# Antibody side chains against a bacterial metal-binding protein

The target was a bacterial metal-binding protein: MDTSNPNGRSDDGKLPTVDPVSSDQPEIHGHEVMRMMVESGQAYDADSLQTAVIERFGVTARFCTCSASGMTAAELVVFLDQRGKLTPTDGGFTTTPDKICDH

The starting antibody Fv, with heavy (HC) and light (LC) chains each numbered sequentially: VH: EVQLVESGGGVVQPGGSLRLSCVASGFTFSSYSMNWVRQAPGKGLEWVAFVSRDGKLKYYAESVRGRFTISRDDSKNTVFLQMDSLRPEDTAIYYCAKSSKTSRRFVSGYYLDHWGQGTLVTVSS VL: QSALTQPASVSGSPGQSITISCTGTTSDNVSLLFVSWYQQHPGKAPKAIIFDVNKRPSGISNRFSGSKFGNTASLTISGLQAEDEADYYCAANYNLLPGLFGGGTKVTVL

In silico complex, binder last:
């Protein structure tokens, strides 16, 4: 029986599978998350970014970069911060298009 | 002062149904996500279901997907677990547990800071 | 099945320190970003004793400490006492979900 959340949006009462050892789904590159942040135009705090990422990509989504894979949303955000990809603002933090271009 | 009190457990035959309730007090119920965690006799803890604080996100363990439904009624400070098509492997103590947030600069983590005393569900022929 | 591996049992004598390991999959160290630990005495509900790797909830003795190195989290109980005899579970986050539990470790005080 299919247990994944196929569209990654609000759950309509069906459960995506929570199986941390199964990773058959395609990983989402961190650039997609940064692009989401840029396109939204909003500042984020820790809770709102993590929630936005999960709402956009699904609770079972895994994330990657050129140098890391298999990350949860929270782990990706820590990775991006450590690489200088998140910029503090008066309302929280953002990213910028020039920080995305290093593929 | 935080209290979580489960009820609705009992003995039921395979294929039967039960509805568990968990009444919360001592905190602002609508501000927190809620969970059900079960423990089969002599076994470890298994997370079962989650409902977000606004009730819009619901997640389930694979073992119960399609059979169990979590819900909440903030006017009654109560979280529910509707259990249908029960199987012998669902026999367990069912705990209600409250999520609590811990934040780092750019990320939040969660843990189960308060637990009820559990209600026993026995599924037996 | 649990993605977190704990030893089935650990024992020590009163006054000693013991350590319980909790290991994630070797290919995915990131599952331990936020680790919590729960103590469960026989017949009782679990109780949180460590969250966010190494933080203690209010009322938890400083004899309990947590750490992480690589894909392994550790709970250390120093000055072991008879009341520490219990089952101990680690848990990791999976996004919003706080309860990805290890298999549990029975602590015996000799």
């Amino acid at each position: 029986m299919d247990t994944s959340n196929p569209n990654g949006r609000s759950d309509d009462g069906k459960l995506p599978t929570v199986d941390p050892v199964s990773s058959d789904q395609p990983e989402i590159h961190g650039h997609e998350v940064m692009r989401m942040m840029v396109e939204s135009g909003q500042a984020y705090d820790a809770d709102s970014l993590q929630t936005a990422v999960i709402e956009r990509f699904g609770v079972t989504a895994r994330f990657c970069t050129c140098s890391a894979s298999g990350m949860t949303a929270a782990e990706l955000v820590v990775f991006l911060d450590q690489r200088g990809k998140l910029t503090p603002t008066d309302g929280g933090f953002t990213t910028t298009p020039d920080k995305i271009c290093d593929h | 002062e935080v209290q979580l009190v489960e009820s609705g457990g009992g003995v039921v035959q395979p294929g039967g149904s039960l509805r568990l309730s968990c009444v919360a007090s001592g905190f602002t119920f609508s501000s927190y996500s809620m969970n059900w965690v079960r423990q089969a006799p002599g076994k470890g803890l298994e997370w079962v279901a989650f409902v977000s604080r606004d009730g819009k996100l619901k997640y389930y363990a694979e073992s119960v997907r399609g059979r169990f439904t979590i819900s909440r009624d903030d006017s009654k400070n109560t979280v529910f677990l509707q259990m249908d098509s029960l199987r012998p492997e669902d026999t367990a103590i069912y705990y209600c547990a409250k999520s609590s947030k811990t934040s780092r600069r750019f990320v939040s983590g969660y843990y189960l800071d308060h637990w009820g005393q559990g209600t026993l569900v026995t599924v037996s022929s | 099945q649990s993605a977190l591996t704990q030893p089935a049992s650990v024992s020590g004598s009163p006054g000693q320190s013991i350590t319980i390991s909790c290991t994630g999959t070797t290919s995915d160290n990131v599952s331990l970003l936020f680790v919590s630990w729960y103590q469960q005495h026989p017949g009782k509900a679990p109780k949180a004793i460590i969250f966010d790797v190494n933080k203690r909830p209010s009322g938890i003795s400083n004899r309990f400490s947590g750490s992480k190195f690589g894909n392994t989290a550790s709970l250390t109980i120093s000055g072991l006492q008879a009341e520490d005899e219990a089952d101990y579970y680690c848990a990791a986050n999976y996004n919003l979900l706080p309860g990805l539990f290890g298999g549990g470790t029975k602590v015996t005080v000799l």

All structures and binding effects here were computed, and only experiments could confirm them.

## CDR-H3 and the light-chain loops

The first variant was HC S108A, in CDR-H3. The starting design had no reliable pose, so the serine's contacts were unknown. The replacement was predicted to improve binding. HC Ala108 rested against the target's helical Ala46 and Asp47, and its backbone hydrogen-bonded to target Gln50. A methyl group probably suited this close approach better than a hydroxyl. This variant became the parent, the base for further replacements.

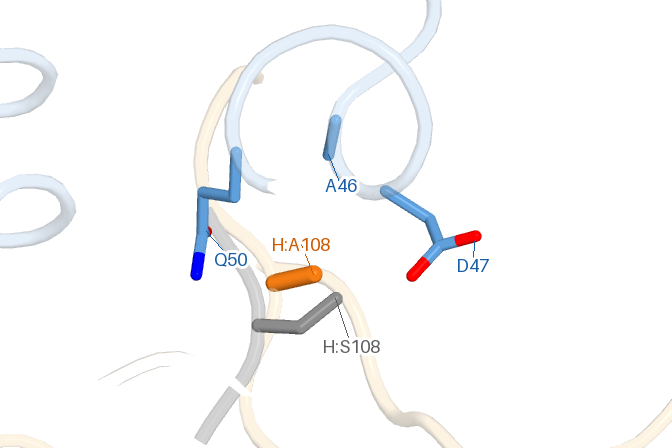
HC S108A beside target Ala46, Asp47 and Gln50, with the old side chain gray, the new one orange and target residues blue. The close-ups each come from a single predicted structure, whose polar contacts are dashed; the text goes by what most predictions agree on, which may be fewer bonds.

LC N95Y replaced a CDR-L3 asparagine that touched target Ile54 and hydrogen-bonded to the backbone of target Val59. The modelled interface deteriorated sharply, leaving no dependable pose. A bulky ring probably could not reproduce the short amide's bond.

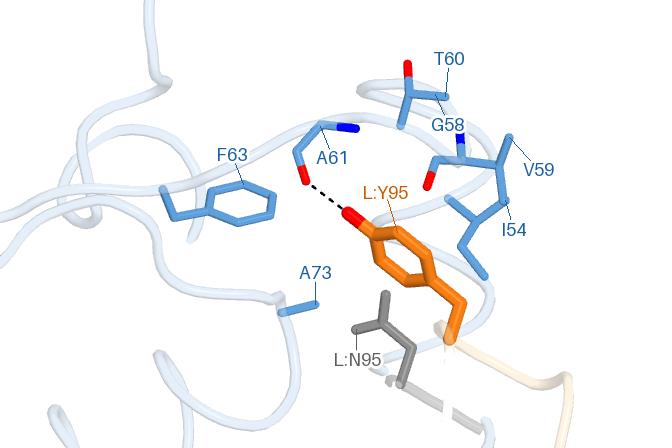
LC N95Y near target Ile54, Val59 and Ala61.

Back in CDR-H3, HC F106N replaced a ring lying against target Asp81, Leu86, Pro88 and Phe93. This was predicted to impair binding severely, and the pose became uncertain. Asparagine was likely too small and polar for this mostly hydrophobic patch.

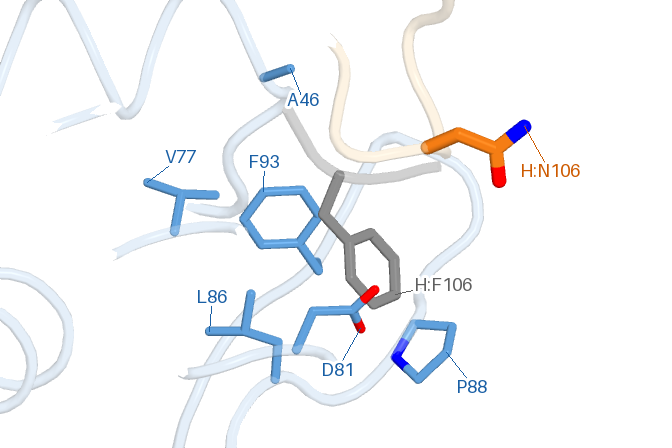
HC F106N with target Asp81, Leu86, Pro88 and Phe93.

HC Y110D changed a CDR-H3 tyrosine that both leaned on and hydrogen-bonded to target Asp47. The modelled interface deteriorated, and the antibody could not be placed reliably. The likely problem was exchanging a hydrogen-bond donor for a negative charge near another carboxylate.

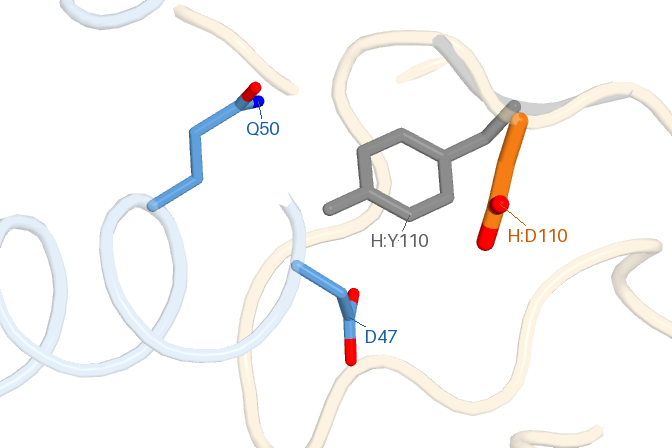
HC Y110D, overlaid on the parent's pose, near target Asp47 and Gln50.

In CDR-L1, LC L33H replaced a leucine that met the target's helical Ala74 and Glu75. The variant was predicted to impair binding strongly and had no settled pose. A flat, polar imidazole may have fitted the helix less well than leucine's branched hydrocarbon.

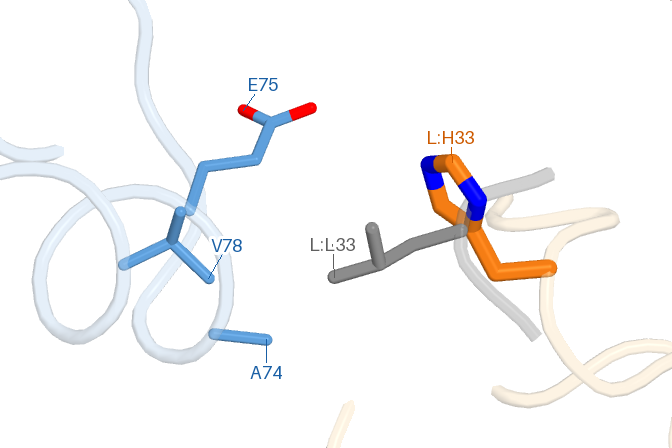
LC L33H beside target Ala74, Glu75 and Val78.

HC F106L revisited the phenylalanine on the patch around target Leu86. The modelled interface deteriorated, though less than with asparagine. Leucine kept target Asp81 and Phe93 but lost Leu86 and Pro88. The antibody shifted, gaining HC contacts with target Pro16 and Val18 while LC Tyr94 left Pro16. Hydrophobicity apparently helped, but covering the patch seemed to need a ring's breadth.

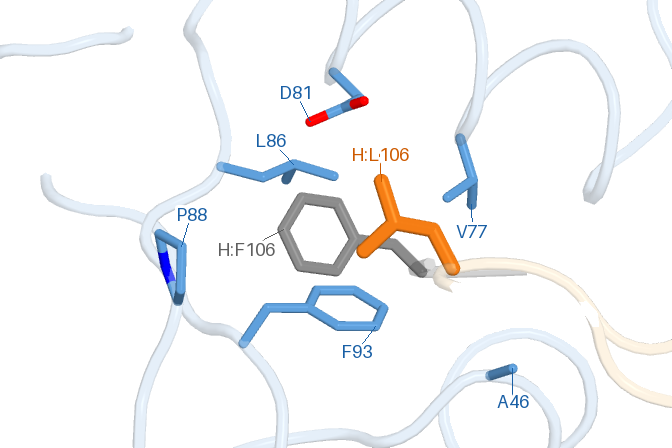
HC F106L with target Asp81, Leu86, Pro88 and Phe93.

## CDR-H2 and the surrounding contacts

The parent still carried only HC S108A when HC K58Y replaced a CDR-H2 lysine that grazed target Ser10. Predicted binding was essentially unchanged, and the parent was kept. Tyrosine only brushed target Leu15, and in a shifted pose LC Tyr94 traded target Pro16 for Val18. The position seemed too peripheral to matter much.

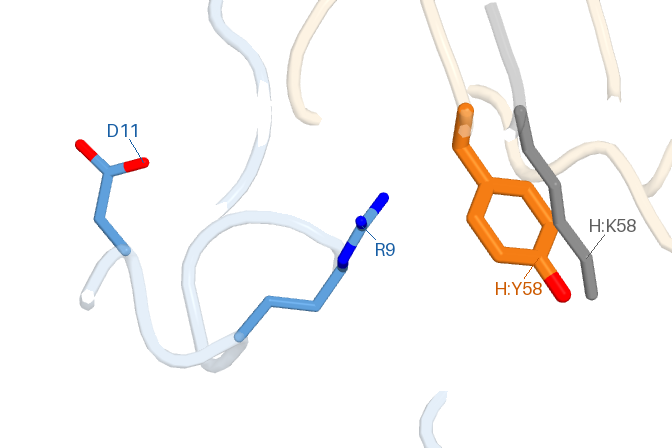
HC K58Y near target Arg9 and Asp11.

The next variant combined HC R105V and HC Y110H in CDR-H3. The arginine had formed a salt bridge with target Asp81, and the tyrosine a hydrogen bond with target Asp47. Together they were predicted to impair binding greatly, and no reliable pose remained. Both acidic contacts were presumably disturbed, but this variant could not separate their effects.

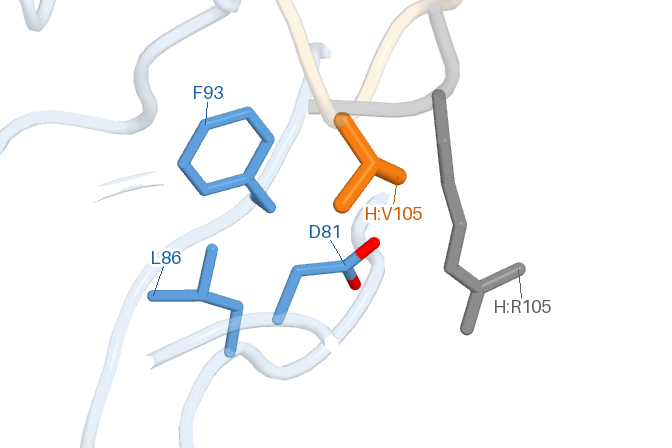
HC R105V with target Asp81, Leu86 and Phe93.

LC S31Y and LC N95S also came together. The CDR-L1 serine had hydrogen-bonded to target Glu75, and the asparagine to the backbone of target Val59. The modelled interface deteriorated badly and lost its defined pose. Tyrosine may have been too large for the first bond, or serine too short for the second.

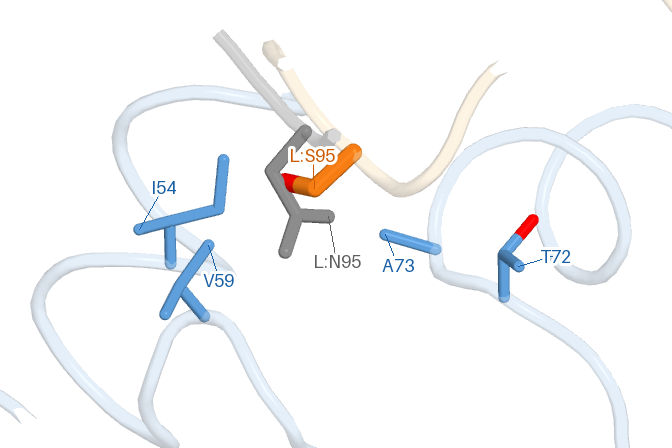
LC N95S near target Ile54, Val59, Thr72 and Ala73.

HC Y59L, at a CDR-H2 tyrosine touching target Val59, was paired with HC R105V, at the arginine bridging to target Asp81. The modelled interface held about steady, and the parent stayed. Leucine kept the contact with target Val59, while valine lost the salt bridge and merely skimmed target Ala46 and Phe93. The pose moved, and HC Leu57 left target Glu55. The bridge thus looked dispensable, pointing to HC Y110H in the earlier pair, although HC Y59L might have compensated here.

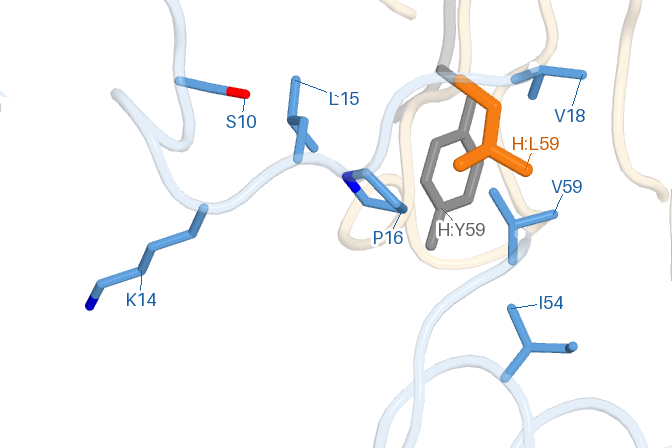
HC Y59L among target Leu15, Pro16, Ile54 and Val59.

HC A108E replaced the alanine nestled against target Ala46 and Asp47. This was predicted to impair binding heavily, with no trustworthy pose. Glutamate probably brought both excess bulk and a repelling charge to the acidic helix.

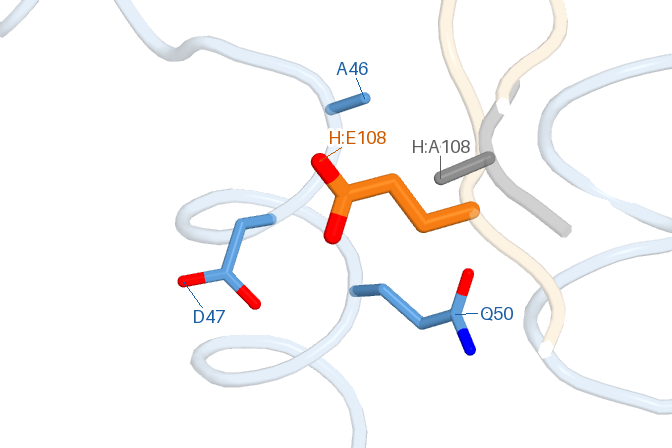
HC A108E beside target Ala46, Asp47 and Gln50.

HC Y59P returned to the tyrosine resting on target Val59. The modelled interface improved. Proline kept that contact and also met target Gly13, while LC Asn95 gained a hydrogen bond to the backbone of target Ala61. Since leucine had been tolerated too, an aromatic ring seemed unnecessary, and compact proline may have let the neighboring loops settle closer. This became the new parent.

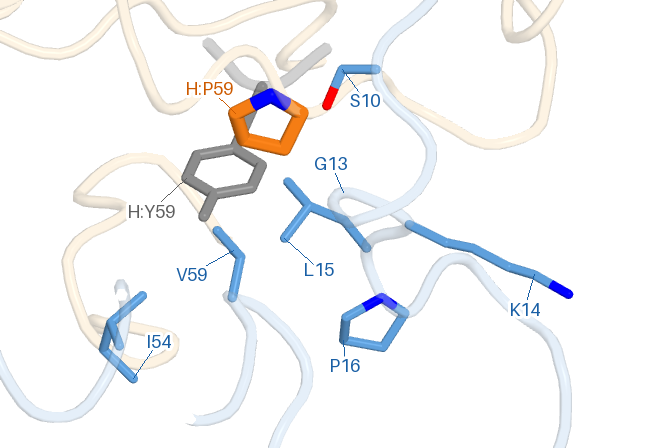
HC Y59P with target Gly13, Leu15, Pro16 and Val59.

## The target's hydrophobic surfaces

HC S103I and HC F106Y were combined in CDR-H3. The serine had scarcely reached target Ala46, while the phenylalanine covered the patch around target Leu86. The pair was predicted to improve binding. Isoleucine now packed against target Ala46, and tyrosine retained target Asp81, Leu86 and Phe93, though not Pro88. Extra nonpolar contact with the ring preserved was a plausible explanation, but neither replacement was tested alone. Both were carried forward.

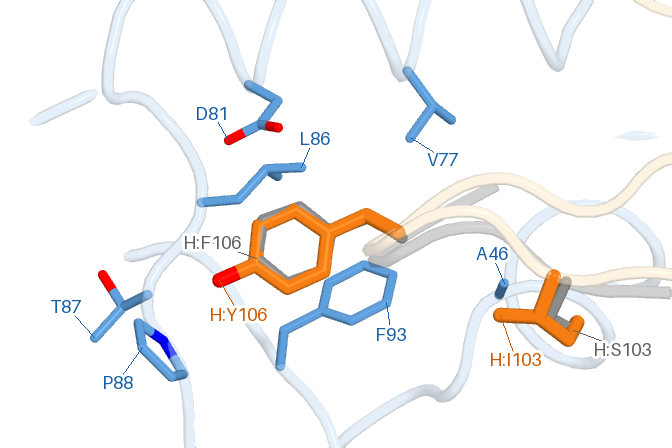
HC S103I and HC F106Y with target Ala46, Asp81, Leu86 and Phe93.

LC L97M altered a CDR-L3 leucine touching target Val59. Predicted binding hardly changed, so the parent stood. Methionine found no consistent partner, and the shifted pose lost the bond from LC Asn95 to target Ala61. Those contacts apparently contributed little.

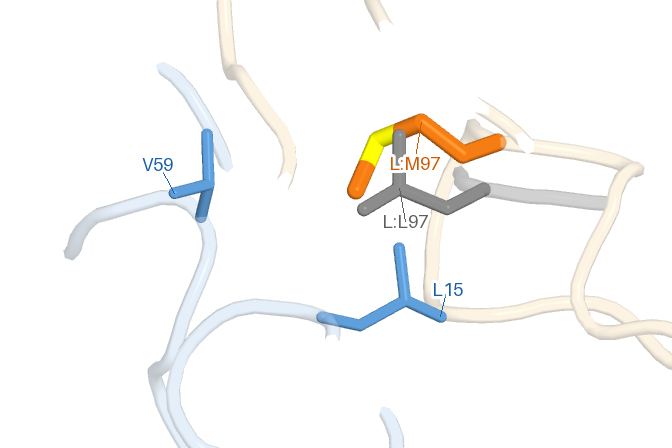
LC L97M near target Leu15 and Val59.

HC V107L and LC S31R came next. The CDR-H3 valine had sat against target Ala74, Val77 and Val78, and the serine had hydrogen-bonded to target Glu75. The modelled interface deteriorated substantially. Leucine kept valine's partners, and arginine formed a salt bridge with target Glu75 but approached the like-charged target Arg62. As the pose shifted, HC Tyr106 gained target Val77, but LC Leu33 lost target Ala74 and Glu75, and HC Pro59 lost target Val59. Either larger side chain could have pushed the antibody out of place.

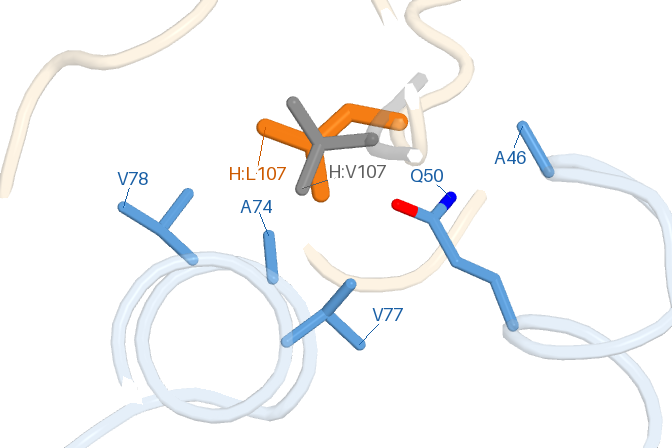
HC V107L against target Ala74, Val77 and Val78.

HC R53K and LC L97F replaced a CDR-H2 arginine salt-bridged to target Asp47 and the leucine on target Val59. The modelled interface was about as good as before, and neither was adopted. Lysine preserved the bridge, while phenylalanine met target Val18 instead. HC Pro59 gained target Pro16, and LC Tyr94 lost its hydrogen bond to the backbone of target Thr60. Conserved charge and offsetting contacts may explain the tie.

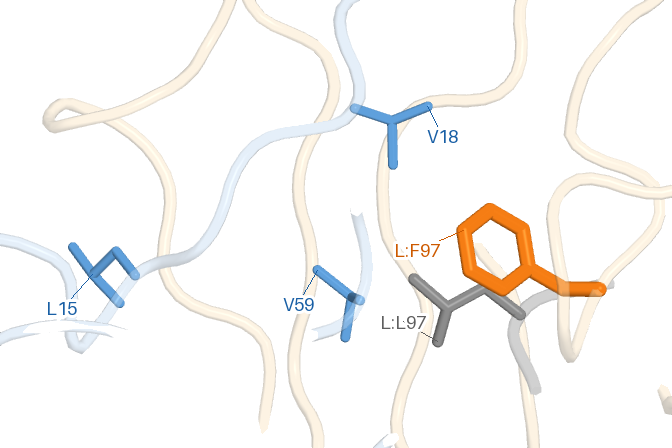
LC L97F with target Leu15, Val18 and Val59.

## The whole interface

The best design carried HC Y59P, S103I, F106Y and S108A. It had a confident modelled pose and was predicted to bind far better than the start.

Its sequence: VH: EVQLVESGGGVVQPGGSLRLSCVASGFTFSSYSMNWVRQAPGKGLEWVAFVSRDGKLKPYAESVRGRFTISRDDSKNTVFLQMDSLRPEDTAIYYCAKSSKTIRRYVAGYYLDHWGQGTLVTVSS VL: QSALTQPASVSGSPGQSITISCTGTTSDNVSLLFVSWYQQHPGKAPKAIIFDVNKRPSGISNRFSGSKFGNTASLTISGLQAEDEADYYCAANYNLLPGLFGGGTKVTVL

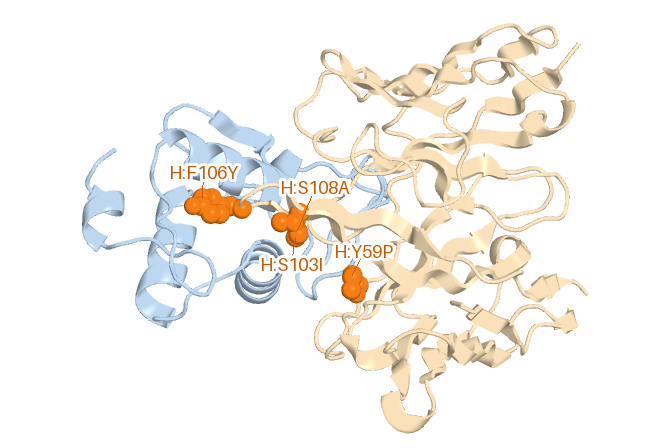
The final complex, with the target pale blue, the antibody pale orange and side chains that differ from the start as orange spheres.

The predictions favored a largely nonpolar CDR-H3 against the target's helices and the neighboring patch: alanine at HC 108 by target Ala46, an aromatic ring at HC 106 over target Leu86 and Phe93, and probably isoleucine at HC 103 and valine at HC 107. Target Asp47 paired with positive side chains at HC 53 and 101 and the donor HC Tyr110. Elsewhere, the models favored compact HC Pro59 by target Val59, LC Leu33 on the helix at target Ala74, LC Asn95 bonding to the target's backbone, and probably small LC Ser31 by target Glu75. HC 58, HC 105 and LC 97 appeared more forgiving.

The predictions argued against acidic side chains near target Asp47, loss of the ring at HC 106, and extra bulk at close contacts, even where it offered a new salt bridge.